Interviewer: What surface of the target does this binder cover?

Designer: A mostly helical face, mixing charged and hydrophobic side chains, on a putative pterin-4-alpha-carbinolamine dehydratase from Nocardia. The binder is an antibody Fv. Every structure and binding effect here, however plausible, is computed rather than measured.

Interviewer: The target sequence is: MPMNIRAVLGVDYDTGIEMVGEIGKVAIELEHRPDIDIRWTGLRIPMTTHTAGDVITELDFLLIDRIDEIARSHGAR

The starting design is: VH: QVQLVQSGAEVKKPGSSVKVSCKASGGDLRTNKISWVRQAPGQGLEWMGSILPLIGKLNYAQKFQGRVTITADESTSTAYMELSSLRSEDTAVYYCARTTAFRIDHWGQGTLVTVSS VL: DIQMTQSPSSVSASVGDRVTITCRASQGIYNELNWYQQKPGKAPKLLIYAASRLHSGVPSRFSGSGSGTDFTLTISSLQPEDFATYYCQQTAKGNTFGQGTKVEIK

Computed backbone of the complex, before any changes:
Amino acid sequence: MPMNIRAVLGVDYDTGIEMVGEIGKVAIELEHRPDIDIRWTGLRIPMTTHTAGDVITELDFLLIDRIDEIARSHGAR
Amino acid sequence: QVQLVQSGAEVKKPGSSVKVSCKASGGDLRTNKISWVRQAPGQGLEWMGSILPLIGKLNYAQKFQGRVTITADESTSTAYMELSSLRSEDTAVYYCARTTAFRIDHWGQGTLVTVSS
Amino acid sequence: DIQMTQSPSSVSASVGDRVTITCRASQGIYNELNWYQQKPGKAPKLLIYAASRLHSGVPSRFSGSGSGTDFTLTISSLQPEDFATYYCQQTAKGNTFGQGTKVEIK
Repeated sequence: MPMNIRAVLGVDYDTGIEMVGEIGKVAIELEHRPDIDIRWTGLRIPMTTHTAGDVITELDFLLIDRIDEIARSHGAR
Repeated sequence: QVQLVQSGAEVKKPGSSVKVSCKASGGDLRTNKISWVRQAPGQGLEWMGSILPLIGKLNYAQKFQGRVTITADESTSTAYMELSSLRSEDTAVYYCARTTAFRIDHWGQGTLVTVSS
Repeated sequence: DIQMTQSPSSVSASVGDRVTITCRASQGIYNELNWYQQKPGKAPKLLIYAASRLHSGVPSRFSGSGSGTDFTLTISSLQPEDFATYYCQQTAKGNTFGQGTKVEIK
């Protein structure tokens, strides 16, 4: 199995779209760009560091922390 | 949550350099993007550059390229901005500020730099 | 480079007034626009980001709207603590602040 961690957020689609935009900006700032899956029931954001051989790194944990901050600001947790 | 405390006011002569410090507390400097913004007396805000220490990412506004140097010392949780070849029009308040998702959500108190002969 | 033009340069208003400030970008910036408030002798404070998102702790009388090139900050009922200078900032390409709009007591 690939080594990764995942943010899973139960949000309605419209909130999810707003969050994807903000999460994307953070990913660009960190130069650490995850895949983002948006579904009508929420977001799934699997994270690993591809340039380190698909292992979990400090950047993955930092991105999770920022996503959690974004989620709280949108009332999603 | 992060607090940004800047060094005190300075008076400098034209042609010299100034180095302003910005100490971060209540958070980890290394994982925070710190931007520098200045404001001349009675004027607006002017973005100068930024640093994200964790990944070594530096950005400078083109106007200041070659004159500004932004650094961070993670051991003291302090960011620095150095501006060289000072001129009277560099007289301004210099702010350090935390940036996230391309917005500045926390500002230091500012440091007045006066360039005068 | 993207230029940001605010208008008016200043506005005189009374407590309770609705105040509208505009910011125009020289080219399209979608919603990459922030608003800041600055009182004399103080650092700026973030009010609004992404054109219309209210920053945490900012009173709901502040609102932002617009996309593309034309943006508006509205204060629905001006309070004594709202007398300040307001700046927009674009972040679509580099970072550019508007020149500021001063809101003064009438």

How do we name the residues?

Designer: Numbering is sequential along each chain. Binder residues carry VH or VL, and all others belong to the target.

Interviewer: In the first round, does VH F102R, in CDR-H3, reduce predicted affinity?

Designer: Yes, sharply, and no reliable pose emerges. VH Phe102 lies against Lys25, Ile28 and Glu29, with its backbone hydrogen-bonded to Glu29. Arginine probably replaces that flat, nonpolar surface poorly, and it brings a positive charge near Lys25. The start remains the working design.

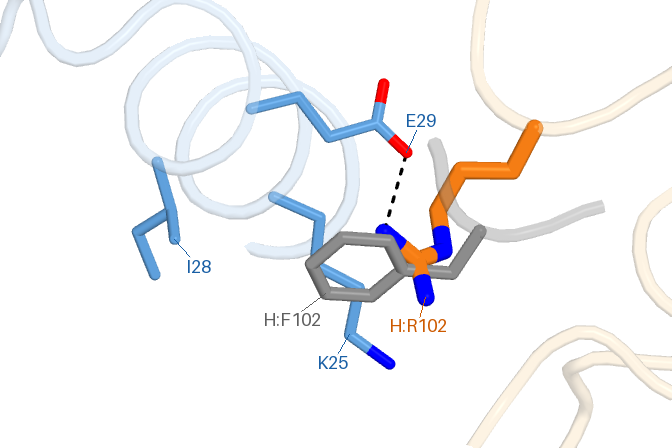
VH F102R beside target Lys25, Ile28 and Glu29, with the old side chain gray, the new one orange and target residues blue. Each close-up shows one of several predicted models, with close polar atoms joined by dashes; the description keeps to bonds found in a majority of the models.

Interviewer: How do VL E32D and VL R53H together alter recognition?

Designer: Predicted recognition is about the same, so neither is adopted. In CDR-L1, the shorter VL Asp32 preserves the salt bridge to Lys25. In CDR-L2, VL Arg53 has a salt bridge to Glu18, and both hydrogen-bonds to and leans on His74, whereas histidine simply rests against Glu18. Those arginine contacts appear dispensable here.

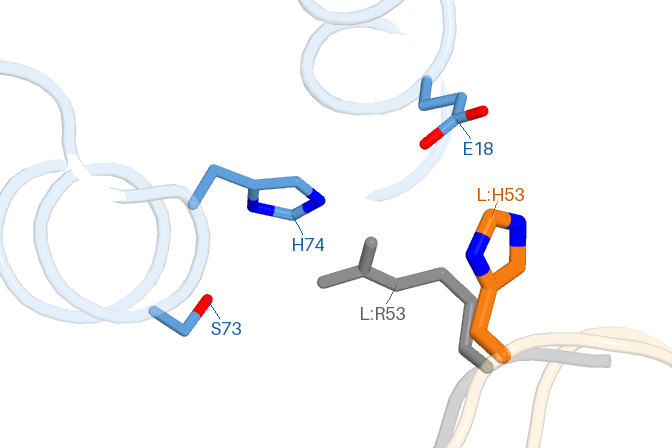
VL R53H with target Glu18, Ser73 and His74.

Interviewer: Would you keep VH A101L, in CDR-H3, or drop it?

Designer: Either way; predicted binding hardly shifts, so the working design stands. VH Ala101 offers a backbone hydrogen bond to Glu29, while leucine settles against Arg66, Glu69 and Ile70. VH Lys33 and VH Lys57 gain salt bridges to Glu29, but VH Leu52 leaves Leu30, and VH Phe102 loses Ile28 and its backbone bond to Glu29. The gains and losses may cancel.

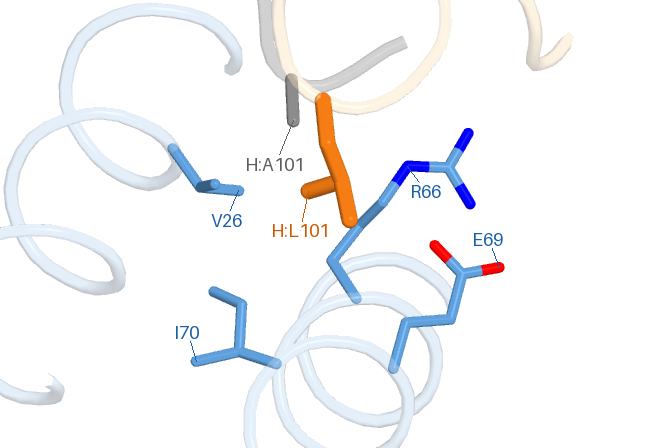
VH A101L with target Val26, Arg66, Glu69 and Ile70, the old binder laid onto the new pose.

Interviewer: Is VH A101L combined with VL N31K an improvement or a regression?

Designer: A predicted improvement, and this becomes the working design. VH Leu101 again meets Arg66, Glu69 and Ile70, and VH Lys33 pairs with Glu29, although VH Arg103 loses its salt bridge to Glu22. In CDR-L1, VL Asn31 grazes Lys25, while the new lysine grazes Glu18. Since leucine alone is neutral, the lysine seems to tip the balance, perhaps through charge attraction, though so faint a contact explains little.

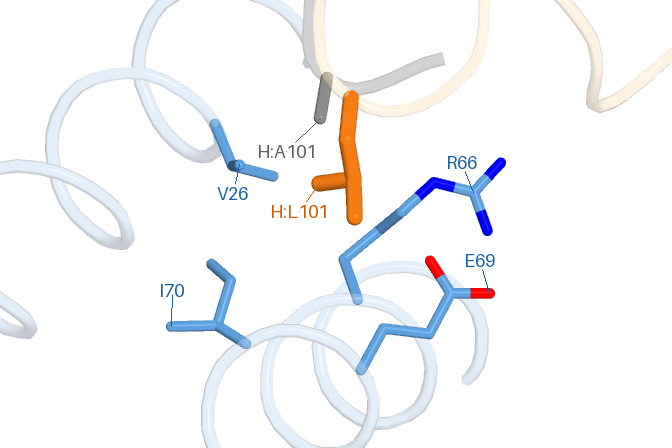
VH A101L with target Val26, Arg66, Glu69 and Ile70, the earlier binder superimposed on the new pose.

Interviewer: What is the net effect of VH T100Q with VH L101Y?

Designer: A net loss in predicted binding, so both are discarded. VH Thr100 only brushes Arg66 and Glu69, and glutamine adds a hydrogen bond to Glu69. But VH Tyr101 lies against Val26 and Ile70, giving up leucine's contacts with Arg66 and Glu69. The ring may fit less well, though the two changes can't be separated.

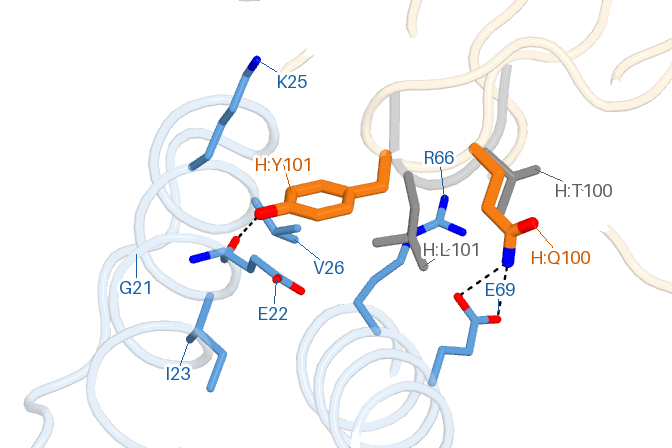
VH L101Y and VH T100Q with target Gly21, Glu22, Ile23, Lys25, Val26, Arg66 and Glu69.

Interviewer: Do VH I55F and VH L101A make a better or a worse binder?

Designer: A much worse one in the prediction, with no dependable pose, so neither stays. VH Ile55, in CDR-H2, nestles among Leu30, Glu31 and Leu59, where a rigid ring may be too bulky. Alanine also removes most of the VH Leu101 side chain. The start accommodates that alanine, so I suspect the phenylalanine, but it isn't tested alone.

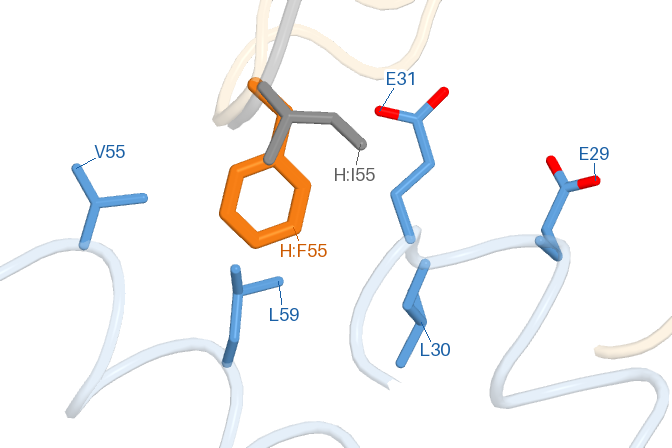
VH I55F with target Glu29, Leu30, Glu31, Val55 and Leu59, the variant laid onto the earlier design's pose.

Interviewer: Does VH L101K with VL R53K reduce affinity?

Designer: Yes, predicted affinity falls steeply, the pose becomes uncertain, and the pair is rejected. Lysine in place of VH Leu101 would put a positive charge beside Arg66 and hydrophobic Ile70. In the working design, VL Arg53 now forms a salt bridge with Glu22 and hydrogen bonds with Ser73 and His74, which lysine may not reproduce. Either change could contribute.

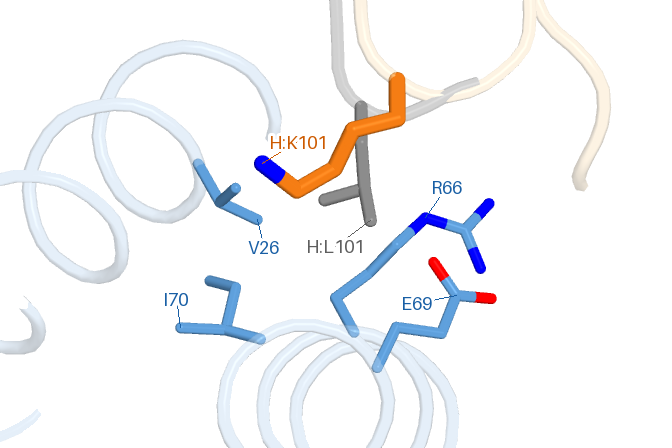
VH L101K with target Val26, Arg66, Glu69 and Ile70.

Interviewer: How does recognition respond to VH F102Y with VL Y30N?

Designer: It worsens in the model, so we leave both behind. VH Phe102 covers Lys25, Val26 and Glu29. Tyrosine keeps Lys25 and hydrogen-bonds to its backbone, but loses the other two. In CDR-L1, VL Tyr30 skims Glu18, while asparagine makes no lasting contact. The hydroxyl may draw the VH ring out of place, although the VL change could share the blame.

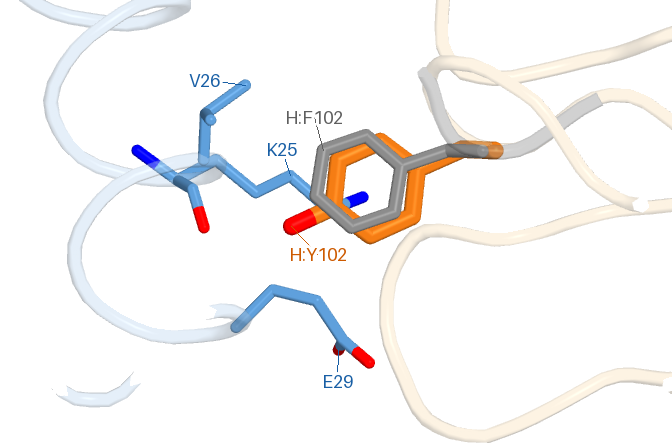
VH F102Y with target Lys25, Val26 and Glu29.

Interviewer: Keep or drop VH T100N with VL Y30P?

Designer: Either way; computed binding is comparable, and the working design stays. VH Asn100 turns threonine's faint contacts with Arg66 and Glu69 into hydrogen bonds, while VL Pro30 gives up the light touch on Glu18. The effects may offset each other, or the new bonds may barely repay the cost of displacing water.

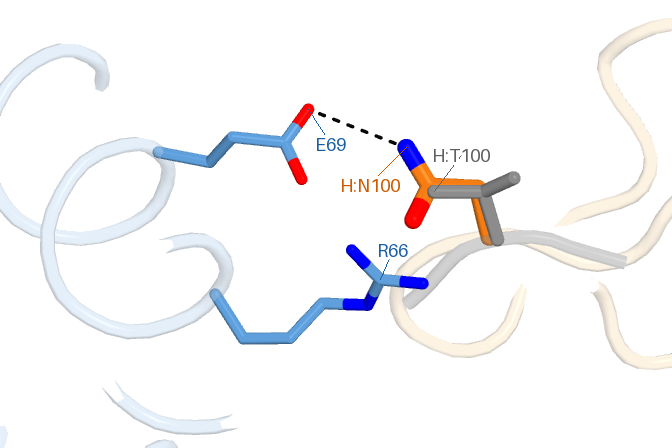
VH T100N with target Arg66 and Glu69.

Interviewer: Is VH L101I with VL Y30F an improvement or a regression?

Designer: Neither; it is predicted to perform on par and isn't carried forward. VH Ile101 only grazes Val26 and Arg66, where leucine sits firmly against Arg66, Glu69 and Ile70. VH Phe102 loses Glu29, and VL Phe30 has no stable contact. The thinner contacts don't explain the unchanged result.

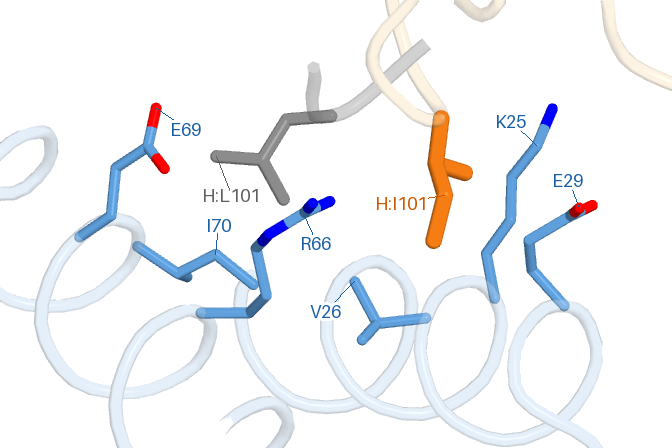
VH L101I with target Lys25, Val26, Glu29, Arg66, Glu69 and Ile70.

Interviewer: What is the net effect of VH T100H?

Designer: A net gain in predicted binding, and it joins the working design. Where threonine scarcely reaches, histidine lies against Arg66 and Glu69 and hydrogen-bonds to Glu69. Glutamine and asparagine also bond to Glu69, without a gain in their paired variants. I infer that the ring helps by combining a polar bond with close packing.

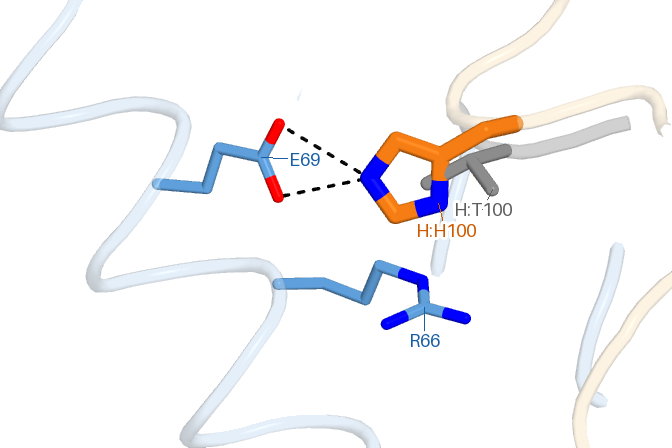
VH T100H with target Arg66 and Glu69.

Interviewer: Do VH L52K and VL Y30H give a better or a worse binder?

Designer: A far worse one by prediction, with no trustworthy pose, so both go. VH Leu52, in CDR-H2, sits lightly against Glu29 and Leu30, and lysine could bury a charge beside that hydrophobic leucine. VL Tyr30 now hydrogen-bonds to Glu18, which the shorter histidine might miss. Other replacements there appear in neutral variants, so the lysine is the likelier cause, though unproven.

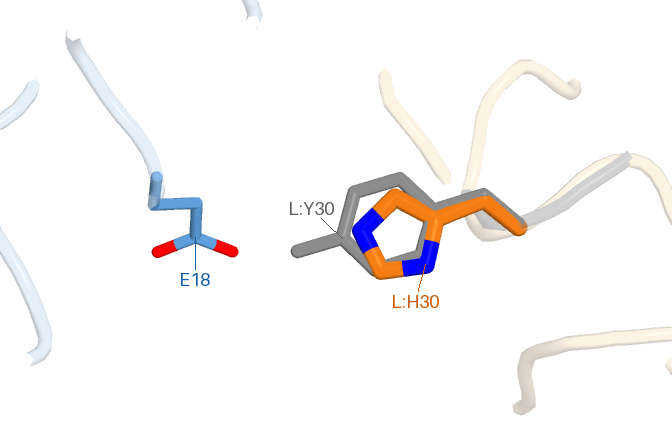
VL Y30H with target Glu18, the variant laid onto the earlier design's pose.

Interviewer: Do VH T31Y and VH K33P, both in CDR-H1, reduce affinity?

Designer: No, they raise predicted affinity, and both enter the working design. VH Tyr31 keeps threonine's contact with Leu62 and backbone bond to Arg66, and also reaches Glu58, lying against it and hydrogen-bonding to it. VH Pro33 still touches Glu29 but gives up lysine's salt bridge.

Elsewhere, VH Leu52 closes onto Leu30, VL Arg53 shifts its packing from His74 to Ser73, and VL Lys31 loses a salt bridge it had formed with Glu18. Tyrosine's reach and proline's stiffening of the loop could each help, but the credit belongs to the pair.

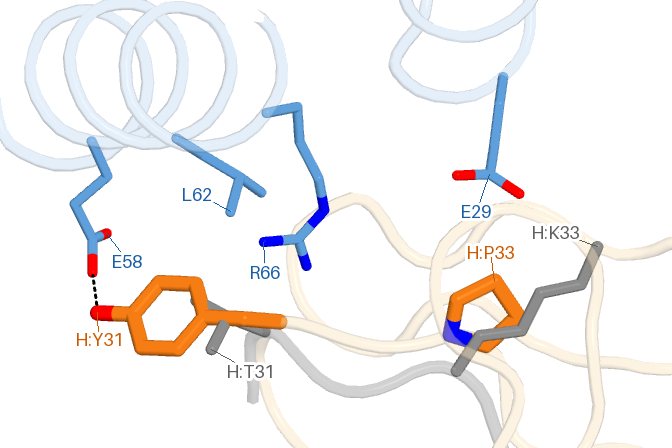
VH T31Y and VH K33P with target Glu29, Glu58, Leu62 and Arg66.

Interviewer: How does VH K57R, in CDR-H2, alter recognition?

Designer: Modelled recognition is essentially unchanged, so lysine stays. Both residues hydrogen-bond to the backbone of Ile28 and Glu29, and lie along Glu31 in a salt bridge. Arginine adds some packing against Glu29, but either long, positive side chain seems to serve.

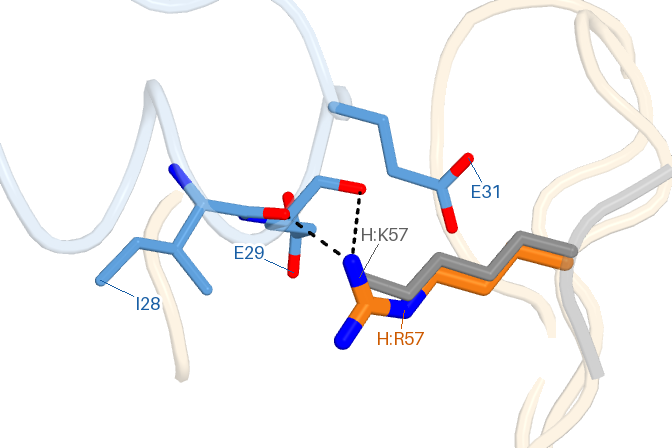
VH K57R with target Ile28, Glu29 and Glu31.

Interviewer: Would you keep VH L101G?

Designer: Drop it; predicted binding suffers. Glycine loses leucine's packing against Arg66, Glu69 and Ile70, retaining just a faint touch on Arg66. VH Tyr31 also loses its backbone bond to Arg66, and VH His100 its packing there. Having no side chain probably leaves a gap and loosens the loop.

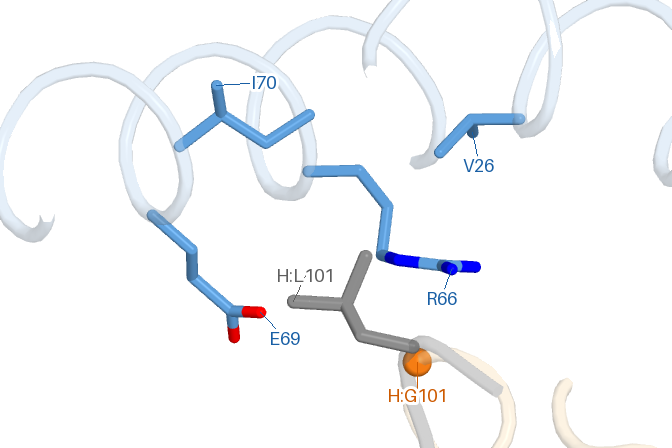
VH L101G with target Val26, Arg66, Glu69 and Ile70.

Interviewer: Is VH N32W with VL T91Q an improvement or a regression?

Designer: A predicted regression, so neither is kept. In CDR-H1, VH Trp32 merely skims Arg66, as asparagine does. In CDR-L3, VL Gln91 retains threonine's backbone bond to Lys25. Meanwhile, VH Arg103 loses a salt bridge to Glu69, and VL Arg53 its packing on Ser73. The added bulk may disturb neighbours, but I can't say which change is responsible.

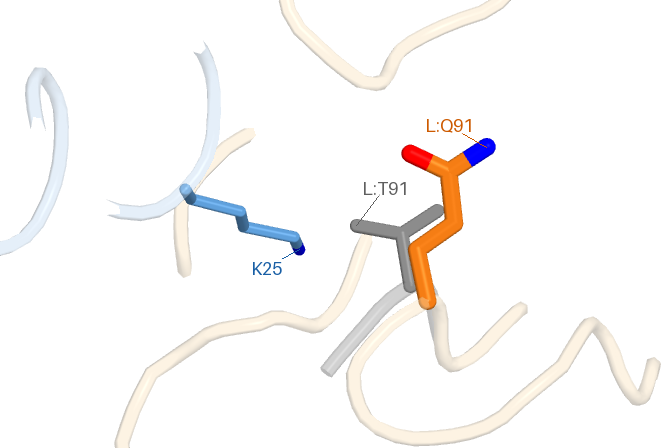
VL T91Q with target Lys25.

Interviewer: Which design comes out best overall?

Designer: The one carrying VH T31Y, VH K33P, VH T100H, VH A101L and VL N31K. It is predicted to bind far better than the start, with moderate confidence in the modelled interface.

Its sequence is: VH: QVQLVQSGAEVKKPGSSVKVSCKASGGDLRYNPISWVRQAPGQGLEWMGSILPLIGKLNYAQKFQGRVTITADESTSTAYMELSSLRSEDTAVYYCARTHLFRIDHWGQGTLVTVSS VL: DIQMTQSPSSVSASVGDRVTITCRASQGIYKELNWYQQKPGKAPKLLIYAASRLHSGVPSRFSGSGSGTDFTLTISSLQPEDFATYYCQQTAKGNTFGQGTKVEIK

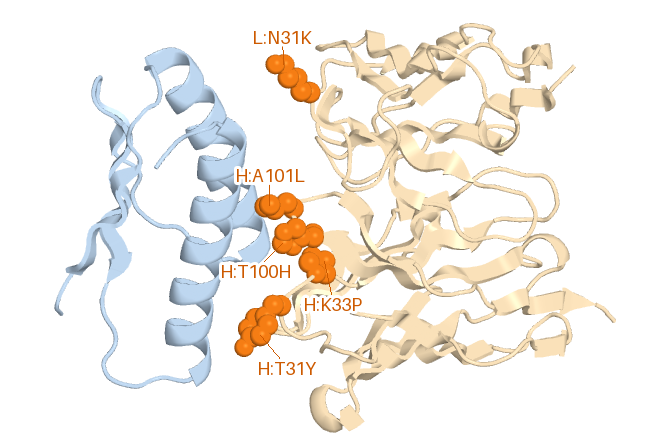
The whole final complex, with the target pale blue, the binder pale orange and the side chains that differ from the start as orange spheres.

Interviewer: What does this target want from a binder?

Designer: The predictions favor a nonpolar core: VH Phe102 across Lys25, Val26 and Glu29, a medium aliphatic residue such as VH Leu101 by Arg66 and Ile70, and VH Leu52, VH Leu54 and VH Ile55 over the patch around Leu30 and Leu59. Beside it, they favor rings that both pack and hydrogen-bond: VH His100 at Glu69 and, together with VH Pro33, VH Tyr31 at Glu58.

Around the edge, the best model matches charges, with VH Arg30 at Glu58, VH Lys57 at Glu31, VH Arg103 at Glu69 and VL Glu32 at Lys25. Conservative swaps look tolerable at VH 57 and VL 32.

The clearest things to avoid are arginine at VH 102 and glycine at VH 101. Paired changes also cast doubt on lysine at VH 52 or VH 101, and on larger or more polar rings in the core. An extra hydrogen bond is no guarantee of better predicted binding, especially when it comes with lost packing.